Side-chain changes in a minibinder for a Bacillota glyoxalase

The target is a glyoxalase from Bacillota, or possibly one domain of it: MYDKLTIKAFLDNQLKLFPEKVAEDEQEAAEFLEDVCATVCKNKKEVMEYLEDAMDISGMSEEEILSSEEVFAIGDGRYLIVEG

The starting minibinder is: SPGLERVSFALPPPENVEGILVRVLRKKKGWRVTIVVFYIDDNGEKRRFVAQIDLADDNVGELRREVDERARELPESVRRALRRVVERILRIIQ

Computed backbone of the complex, before any changes:
Amino acid sequence: MYDKLTIKAFLDNQLKLFPEKVAEDEQEAAEFLEDVCATVCKNKKEVMEYLEDAMDISGMSEEEILSSEEVFAIGDGRYLIVEG
Amino acid sequence: SPGLERVSFALPPPENVEGILVRVLRKKKGWRVTIVVFYIDDNGEKRRFVAQIDLADDNVGELRREVDERARELPESVRRALRRVVERILRIIQ
């Protein structure tokens, strides 16, 4: 279950991951996020911990990691991680 | 990005398939494959199929079985297109 700000962050920025839209409205976006088990991180530290555990991020700066295609700023200090 | 490897592509749709989007993500161990298919069902309605599959490095061929299983109730034209997509993904990974 994703809140409205999280859904909107993906809906508005999904072309960061895909060459075409995968969701046209909030309902489709929410369903997509559930289908791919997207994770909400409370802050930058949780993003770093999540990605360090999931991926090889050695040699990457915090700025590079937070700018990754999989990382979406929600706008209130939180981050959405969509791994695919 | 150092440490991250990603591939994304779209394929022209055959028949009742409007589009296919693929992401292949290299994880710390193994791969994550995401396939999104937009198709027209037997009722003429637009539908979206999404599959996300994690593959171990020593068994990437499992992708064929996983996709076939998840797509078993989809129209034959869609299943045929997915089999072609799977082979392309495996060429990228291998």
């Amino acid at each position: 279950m994703y809140d409205k700000l999280t859904i909107k962050a993906f809906l508005d920025n999904q072309l960061k991951l895909f060459p075409e839209k995968v969701a046209e409205d909030e309902q489709e976006a929410a369903e997509f996020l559930e289908d791919v088990c997207a994770t909400v991180c409370k802050n930058k530290k949780e993003v770093m911990e999540y990605l360090e555990d999931a991926m090889d991020i050695s040699g990457m700066s915090e700025e590079e990691i937070l700018s990754s295609e999989e990382v979406f700023a929600i706008g209130d200090g939180r981050y959405l991680i969509v791994e695919g | 990005s150092p440490g991250l490897e990603r591939v994304s592509f779209a394929l022209p749709p055959p028949e009742n398939v409007e589009g296919i989007l693929v992401r292949v993500l290299r994880k710390k161990k193994g791969w994550r494959v995401t396939i999104v298919v937009f198709y027209i069902d037997d009722n003429g309605e637009k539908r979206r199929f999404v599959a996300q599959i994690d593959l171990a490095d020593d068994n990437v061929g499992e992708l064929r079985r996983e996709v076939d299983e998840r797509a078993r109730e989809l129209p034959e034209s869609v299943r045929r297109a997915l089999r072609r997509v799977v082979e392309r993904i495996l060429r990228i990974i291998q």

All structures and binding changes described here are the predictions of a computational model, not laboratory observations.

Binder R23, on strand 2, forms salt bridges with target E69 and E70, lies against L17, F18 and G84, and hydrogen-bonds to the L17 backbone. Is the R23W variant a weaker or stronger partner for the target? Much weaker, the prediction says. No reliable bound arrangement emerges, so there are no new contacts to inspect, but the rigid indole ring may be too bulky for this site.

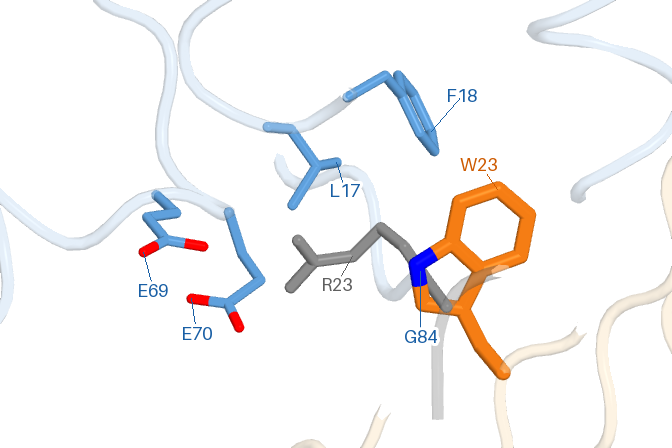
R23W near target L17, F18, E69, E70 and G84, with the old side chain in gray, the new one in orange and target residues in blue. Here and below, any dashes link polar atoms that lie close in one sampled model; some don't hold up in repeat predictions, and the text doesn't count them.

On the same strand, binder L21 rests against the target loop residues F18, P19 and E20. In which direction does L21K move binding? Sharply downward, as modelled, and the binder can no longer be placed with confidence. Leucine probably supplies a nonpolar cover for the phenylalanine and proline rings that a flexible, charged lysine cannot match.

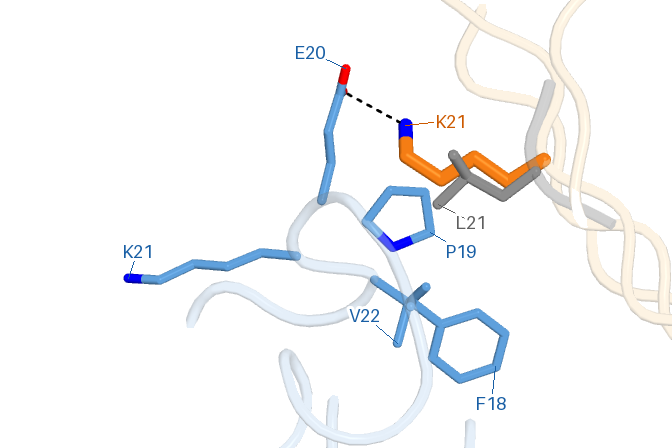
L21K beside target F18, P19 and E20.

Binder R48, on strand 4, hydrogen-bonds to the backbones of target V22 and E28, leans on E28 and forms a salt bridge with E31. Is R48Y an upgrade over the parent, meaning the best design so far? No, it is a predicted downgrade. Tyrosine touches and hydrogen-bonds to target D35 instead, and some packing elsewhere is lost. That new bond apparently cannot replace arginine's charge and backbone bonds.

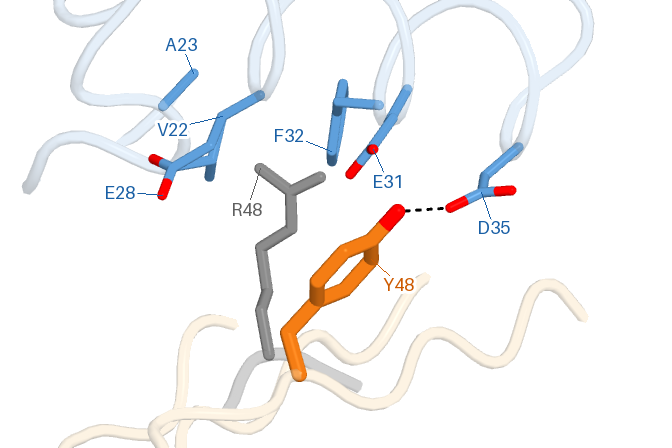
R48Y among target V22, E28, E31 and D35.

Also on strand 4, binder V50 sits against F32 and D35 of a target helix. Does binding go down after V50E? Yes, it is computed to fall steeply, with no dependable model of the complex. A carboxylate would likely be costly to bury between an aromatic ring and another acid. The starting design is still the parent.

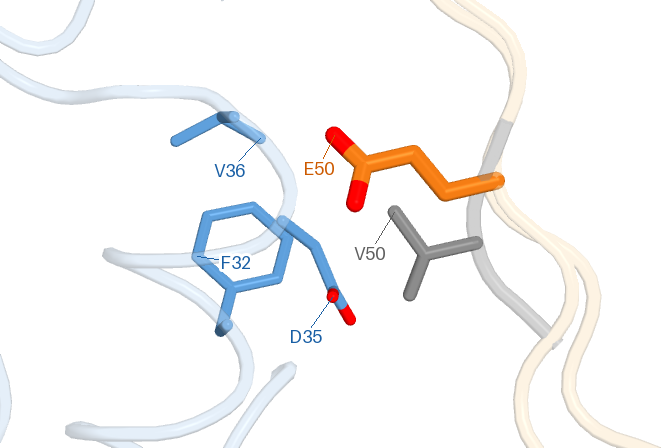
V50E facing target F32, D35 and V36.

Binder L4, in the loop before strand 1, touches target M55 and M60. Is L4I harmful or helpful to the complex? Helpful, by the prediction. Isoleucine keeps target M55 and meets I57 in place of M60. The two side chains are equal in size and both nonpolar, so branching nearer the backbone presumably fits this patch better. L4I is carried forward.

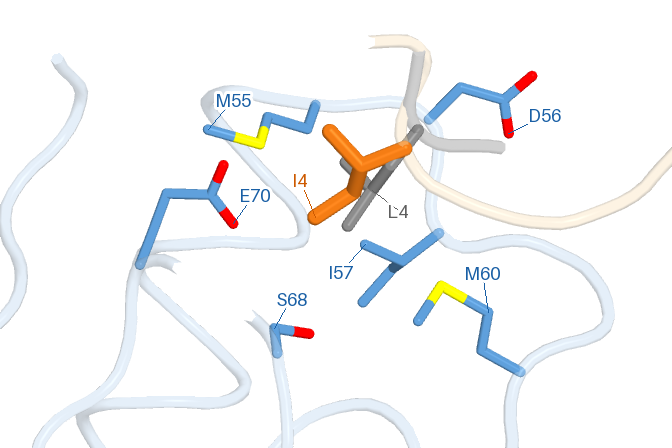
L4I with target M55, I57 and M60.

In this new parent, binder R48 still holds target E31 and the V22 and E28 backbones. Does R48M make a weaker or stronger partner? Weaker, it appears from the model. Methionine only grazes target V22, although binder S8 gains a hydrogen bond to the target L17 backbone. A long side chain seems insufficient without arginine's charged, hydrogen-donating tip, and R48 stays.

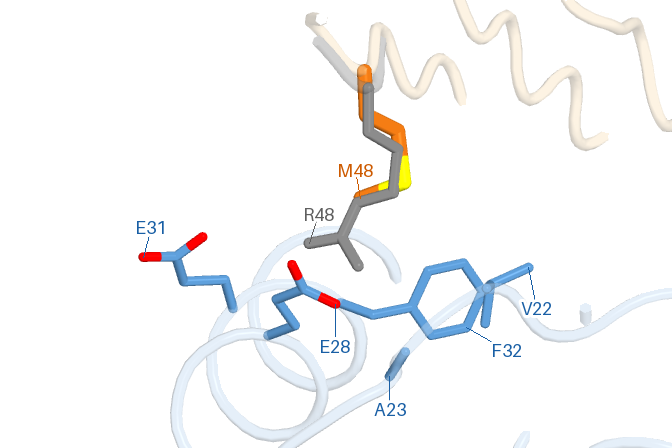
R48M near target V22, E28 and E31.

Binder R23 continues to pair with target E69 and E70, touch L17 and F18, and bond to the L17 backbone. Which way does binding shift with R23S? Upward, and by a large predicted margin. Serine touches target F18 and hydrogen-bonds to the G84 backbone. Meanwhile binder R6 gives up packing against target E69 and E70, settles against L17 and bonds to the L17 and G84 backbones. A small residue at 23 plausibly makes room for R6, which tryptophan would not. R23S joins L4I in the parent.

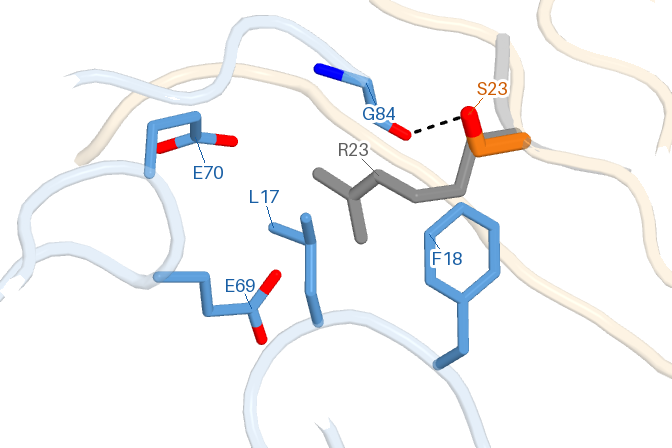
R23S among target L17, F18, E69, E70 and G84.

Binder I4 now lies against target M55 and E70. Is the reversal I4L an upgrade over the parent? No, it is a large computed downgrade. Leucine returns to target M55 and M60, binder R6 regains packing with target E70, and binder K27 loses touch with target M55. The preference for isoleucine thus holds with either arginine or serine at 23, again suggesting that shape matters.

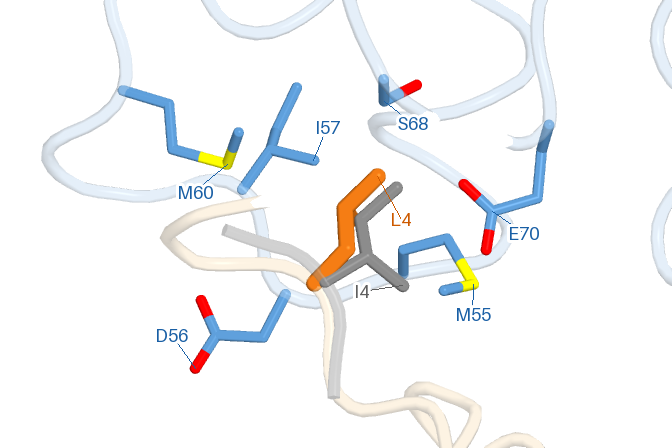
I4L with target M55, I57, M60 and E70.

Binder Q52, on strand 4, contacts target V36 and hydrogen-bonds to the E83 backbone. Does binding drop after Q52A? No, it is predicted to stay about level. Alanine still reaches target V36, and binder R32 picks up bonds to the target V36 and E83 backbones, perhaps offsetting the lost glutamine bond and losses around target L17 and F18. The parent keeps Q52.

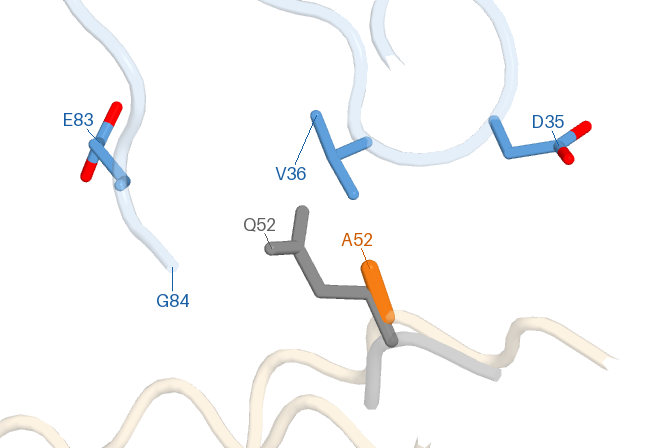
Q52A near target D35, V36, E83 and G84.

On strand 3, binder R32 lies along target E83 and forms a salt bridge with it. Does R32E harm or help the complex? It harms it, in the model. Glutamate still touches target E83, putting like charges close together, and binder R6 loses its salt bridge to target E69 and its bonds to L17 and G84. Repulsion is the likely cause, and the change is dropped.

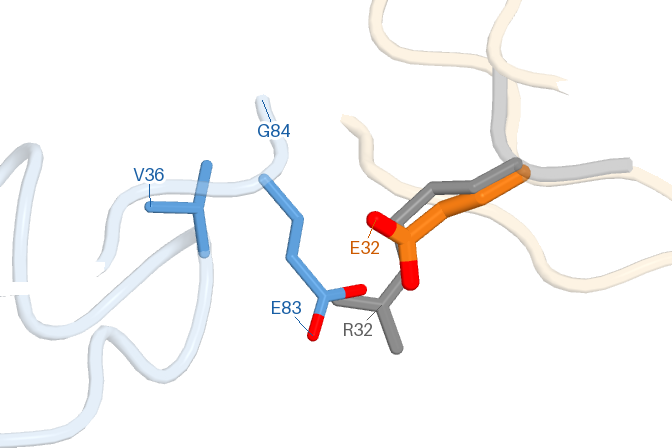
R32E beside target V36, E83 and G84.

Binder R48 retains its links to target V22, E28 and E31. Is R48Y an upgrade now that the parent carries L4I/R23S? No, this time the predicted downgrade is large. Tyrosine merely brushes target V22, binder V50 leaves target F32, and binder R6 and S23 lose their bonds to target G84. Arginine may act as an anchor that keeps other parts of the sheet in position.

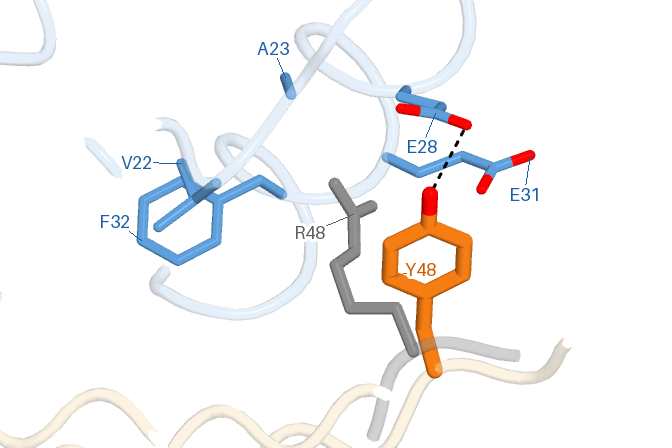
R48Y with target V22, E28, E31 and F32.

Binder L21 still covers target F18, P19 and E20. In which direction does L21H take binding? Far downward, according to the calculation. Histidine keeps target F18 and bonds to the G84 backbone but lets go of P19 and E20, while binder R6, S8 and S23 also lose contacts. Taken with the lysine variant, this suggests that the target loop prefers an aliphatic partner to a polar one.

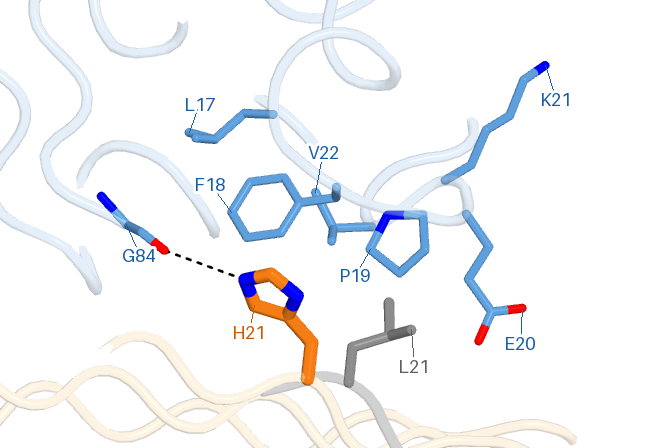
L21H near target F18, P19, E20 and G84.

Binder G3, in the opening loop, makes only glancing contact with target M60. Is G3Y a step up from the parent? No, it is modelled as a long step down. Tyrosine does settle against target M55 and M60, and binder S1 bonds to target E70, but binder S8 loses target L17 and binder L21 and S23 lose F18. The added bulk, or the loss of glycine's flexibility, may shift how the binder sits.

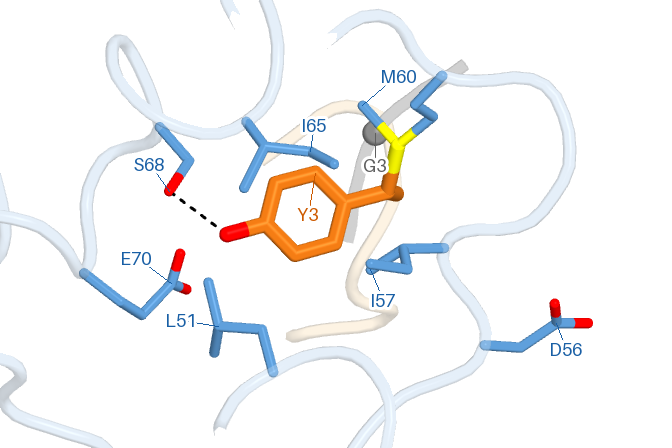
G3Y among target D56, I57, M60 and E70.

Binder R32 remains paired with target E83. Does binding decline with R32H? Yes, it is expected to. Histidine touches and hydrogen-bonds to target E83, but the salt bridge is gone, as are the bonds from binder R6 to target L17 and G84. Since both a mostly neutral ring and an acid fall short, a long, positive side chain seems to suit this position.

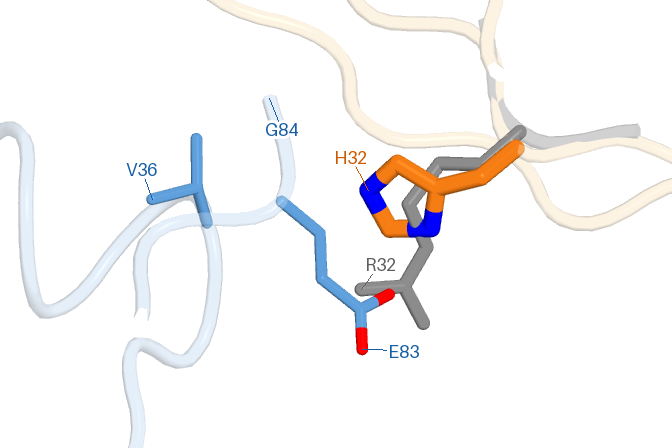
R32H beside target V36, E83 and G84.

The binder's own V36, on strand 3, only just reaches target V22 and F32. Is V36F harmful or helpful to the complex? Very harmful, the model predicts. Phenylalanine makes fuller contact with both residues, and binder T34 bonds to the target G84 backbone, yet binder R6, S8 and L21 lose contacts with target G84, L17 and F18, respectively. The ring may act as a wedge, so valine stays.

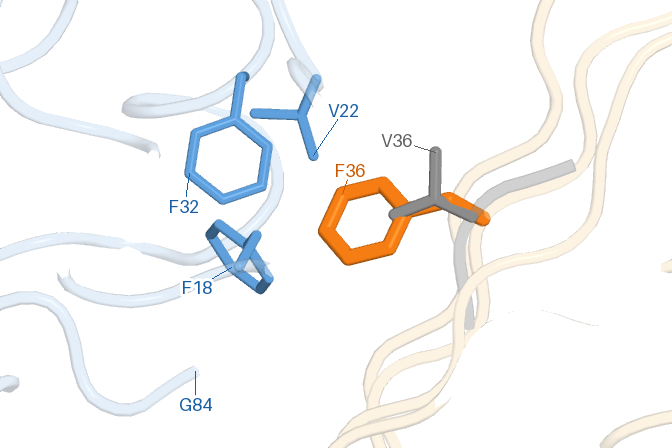
Binder V36F among target F18, V22, F32 and G84.

Binder S8, on strand 1, hydrogen-bonds to the backbone of target L17. Is the S8A variant a weaker or stronger partner? Stronger, it appears from the prediction. Alanine lightly skims target L17, F18 and P19, and binder R6 gains packing against target E70. These contacts do not fully explain the gain, though a methyl group may be cheaper to bury than a hydroxyl. S8A is carried forward.

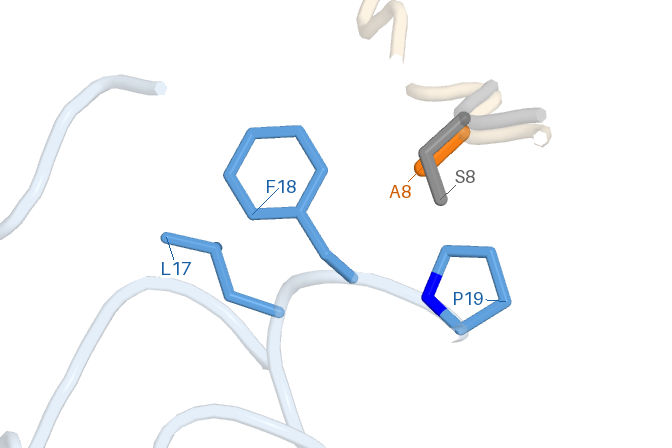
S8A next to target L17, F18 and P19.

Binder N43 sits in a loop and has no lasting contact with the target. Which way does N43D move binding? Neither way to any clear degree, as computed. Aspartate makes no steady contact either, so its charge is probably too remote to matter. The parent keeps N43.

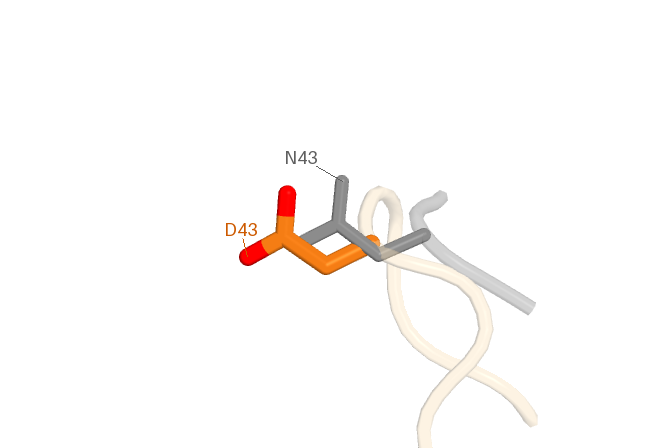
N43D, with no target residue close enough to be drawn.

The best design overall is L4I/S8A/R23S, which has a confidently modelled interface and is predicted to bind far better than the start: SPGIERVAFALPPPENVEGILVSVLRKKKGWRVTIVVFYIDDNGEKRRFVAQIDLADDNVGELRREVDERARELPESVRRALRRVVERILRIIQ

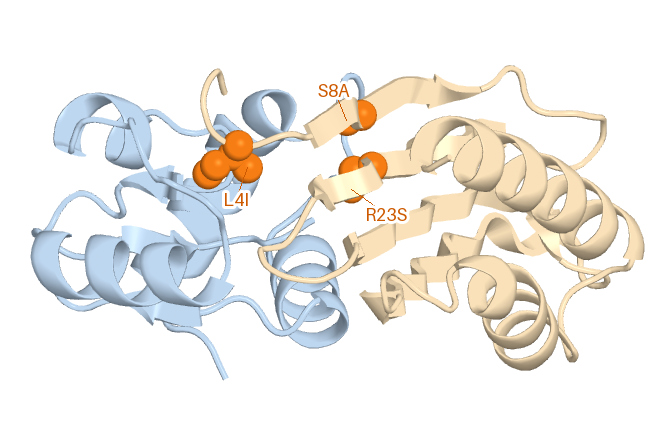
The whole final complex, with the target in pale blue, the binder in pale orange and the side chains that differ from the start as orange spheres.

The predictions favor a binder that meets this acidic target with well-placed positive side chains. Binder R6 pairs with target E69 and E70, binder K27 and R32 with target E83, and binder R48 with target E31. Binder R6, K28 and R48 also hydrogen-bond to the target's backbone. Every replacement tried for R32 or R48 lowers predicted binding.

Between these charges, the favored side chains are modest in size and nonpolar: binder I4 against target M55, I57 and M60, binder L21 over target F18 and P19, and binder V50 against target F32. Near target L17 and F18, small residues do best, with alanine at binder position 8 and serine at 23, the latter apparently leaving space for R6. Binder positions 43 and 52 tolerate the changes tried.

The predictions argue against large aromatic rings at binder positions 3, 23 and 36, polar replacements at 21, and acids at 32 and 50. They favor a fit that holds across the whole interface, since an added local contact can come with the loss of others nearby.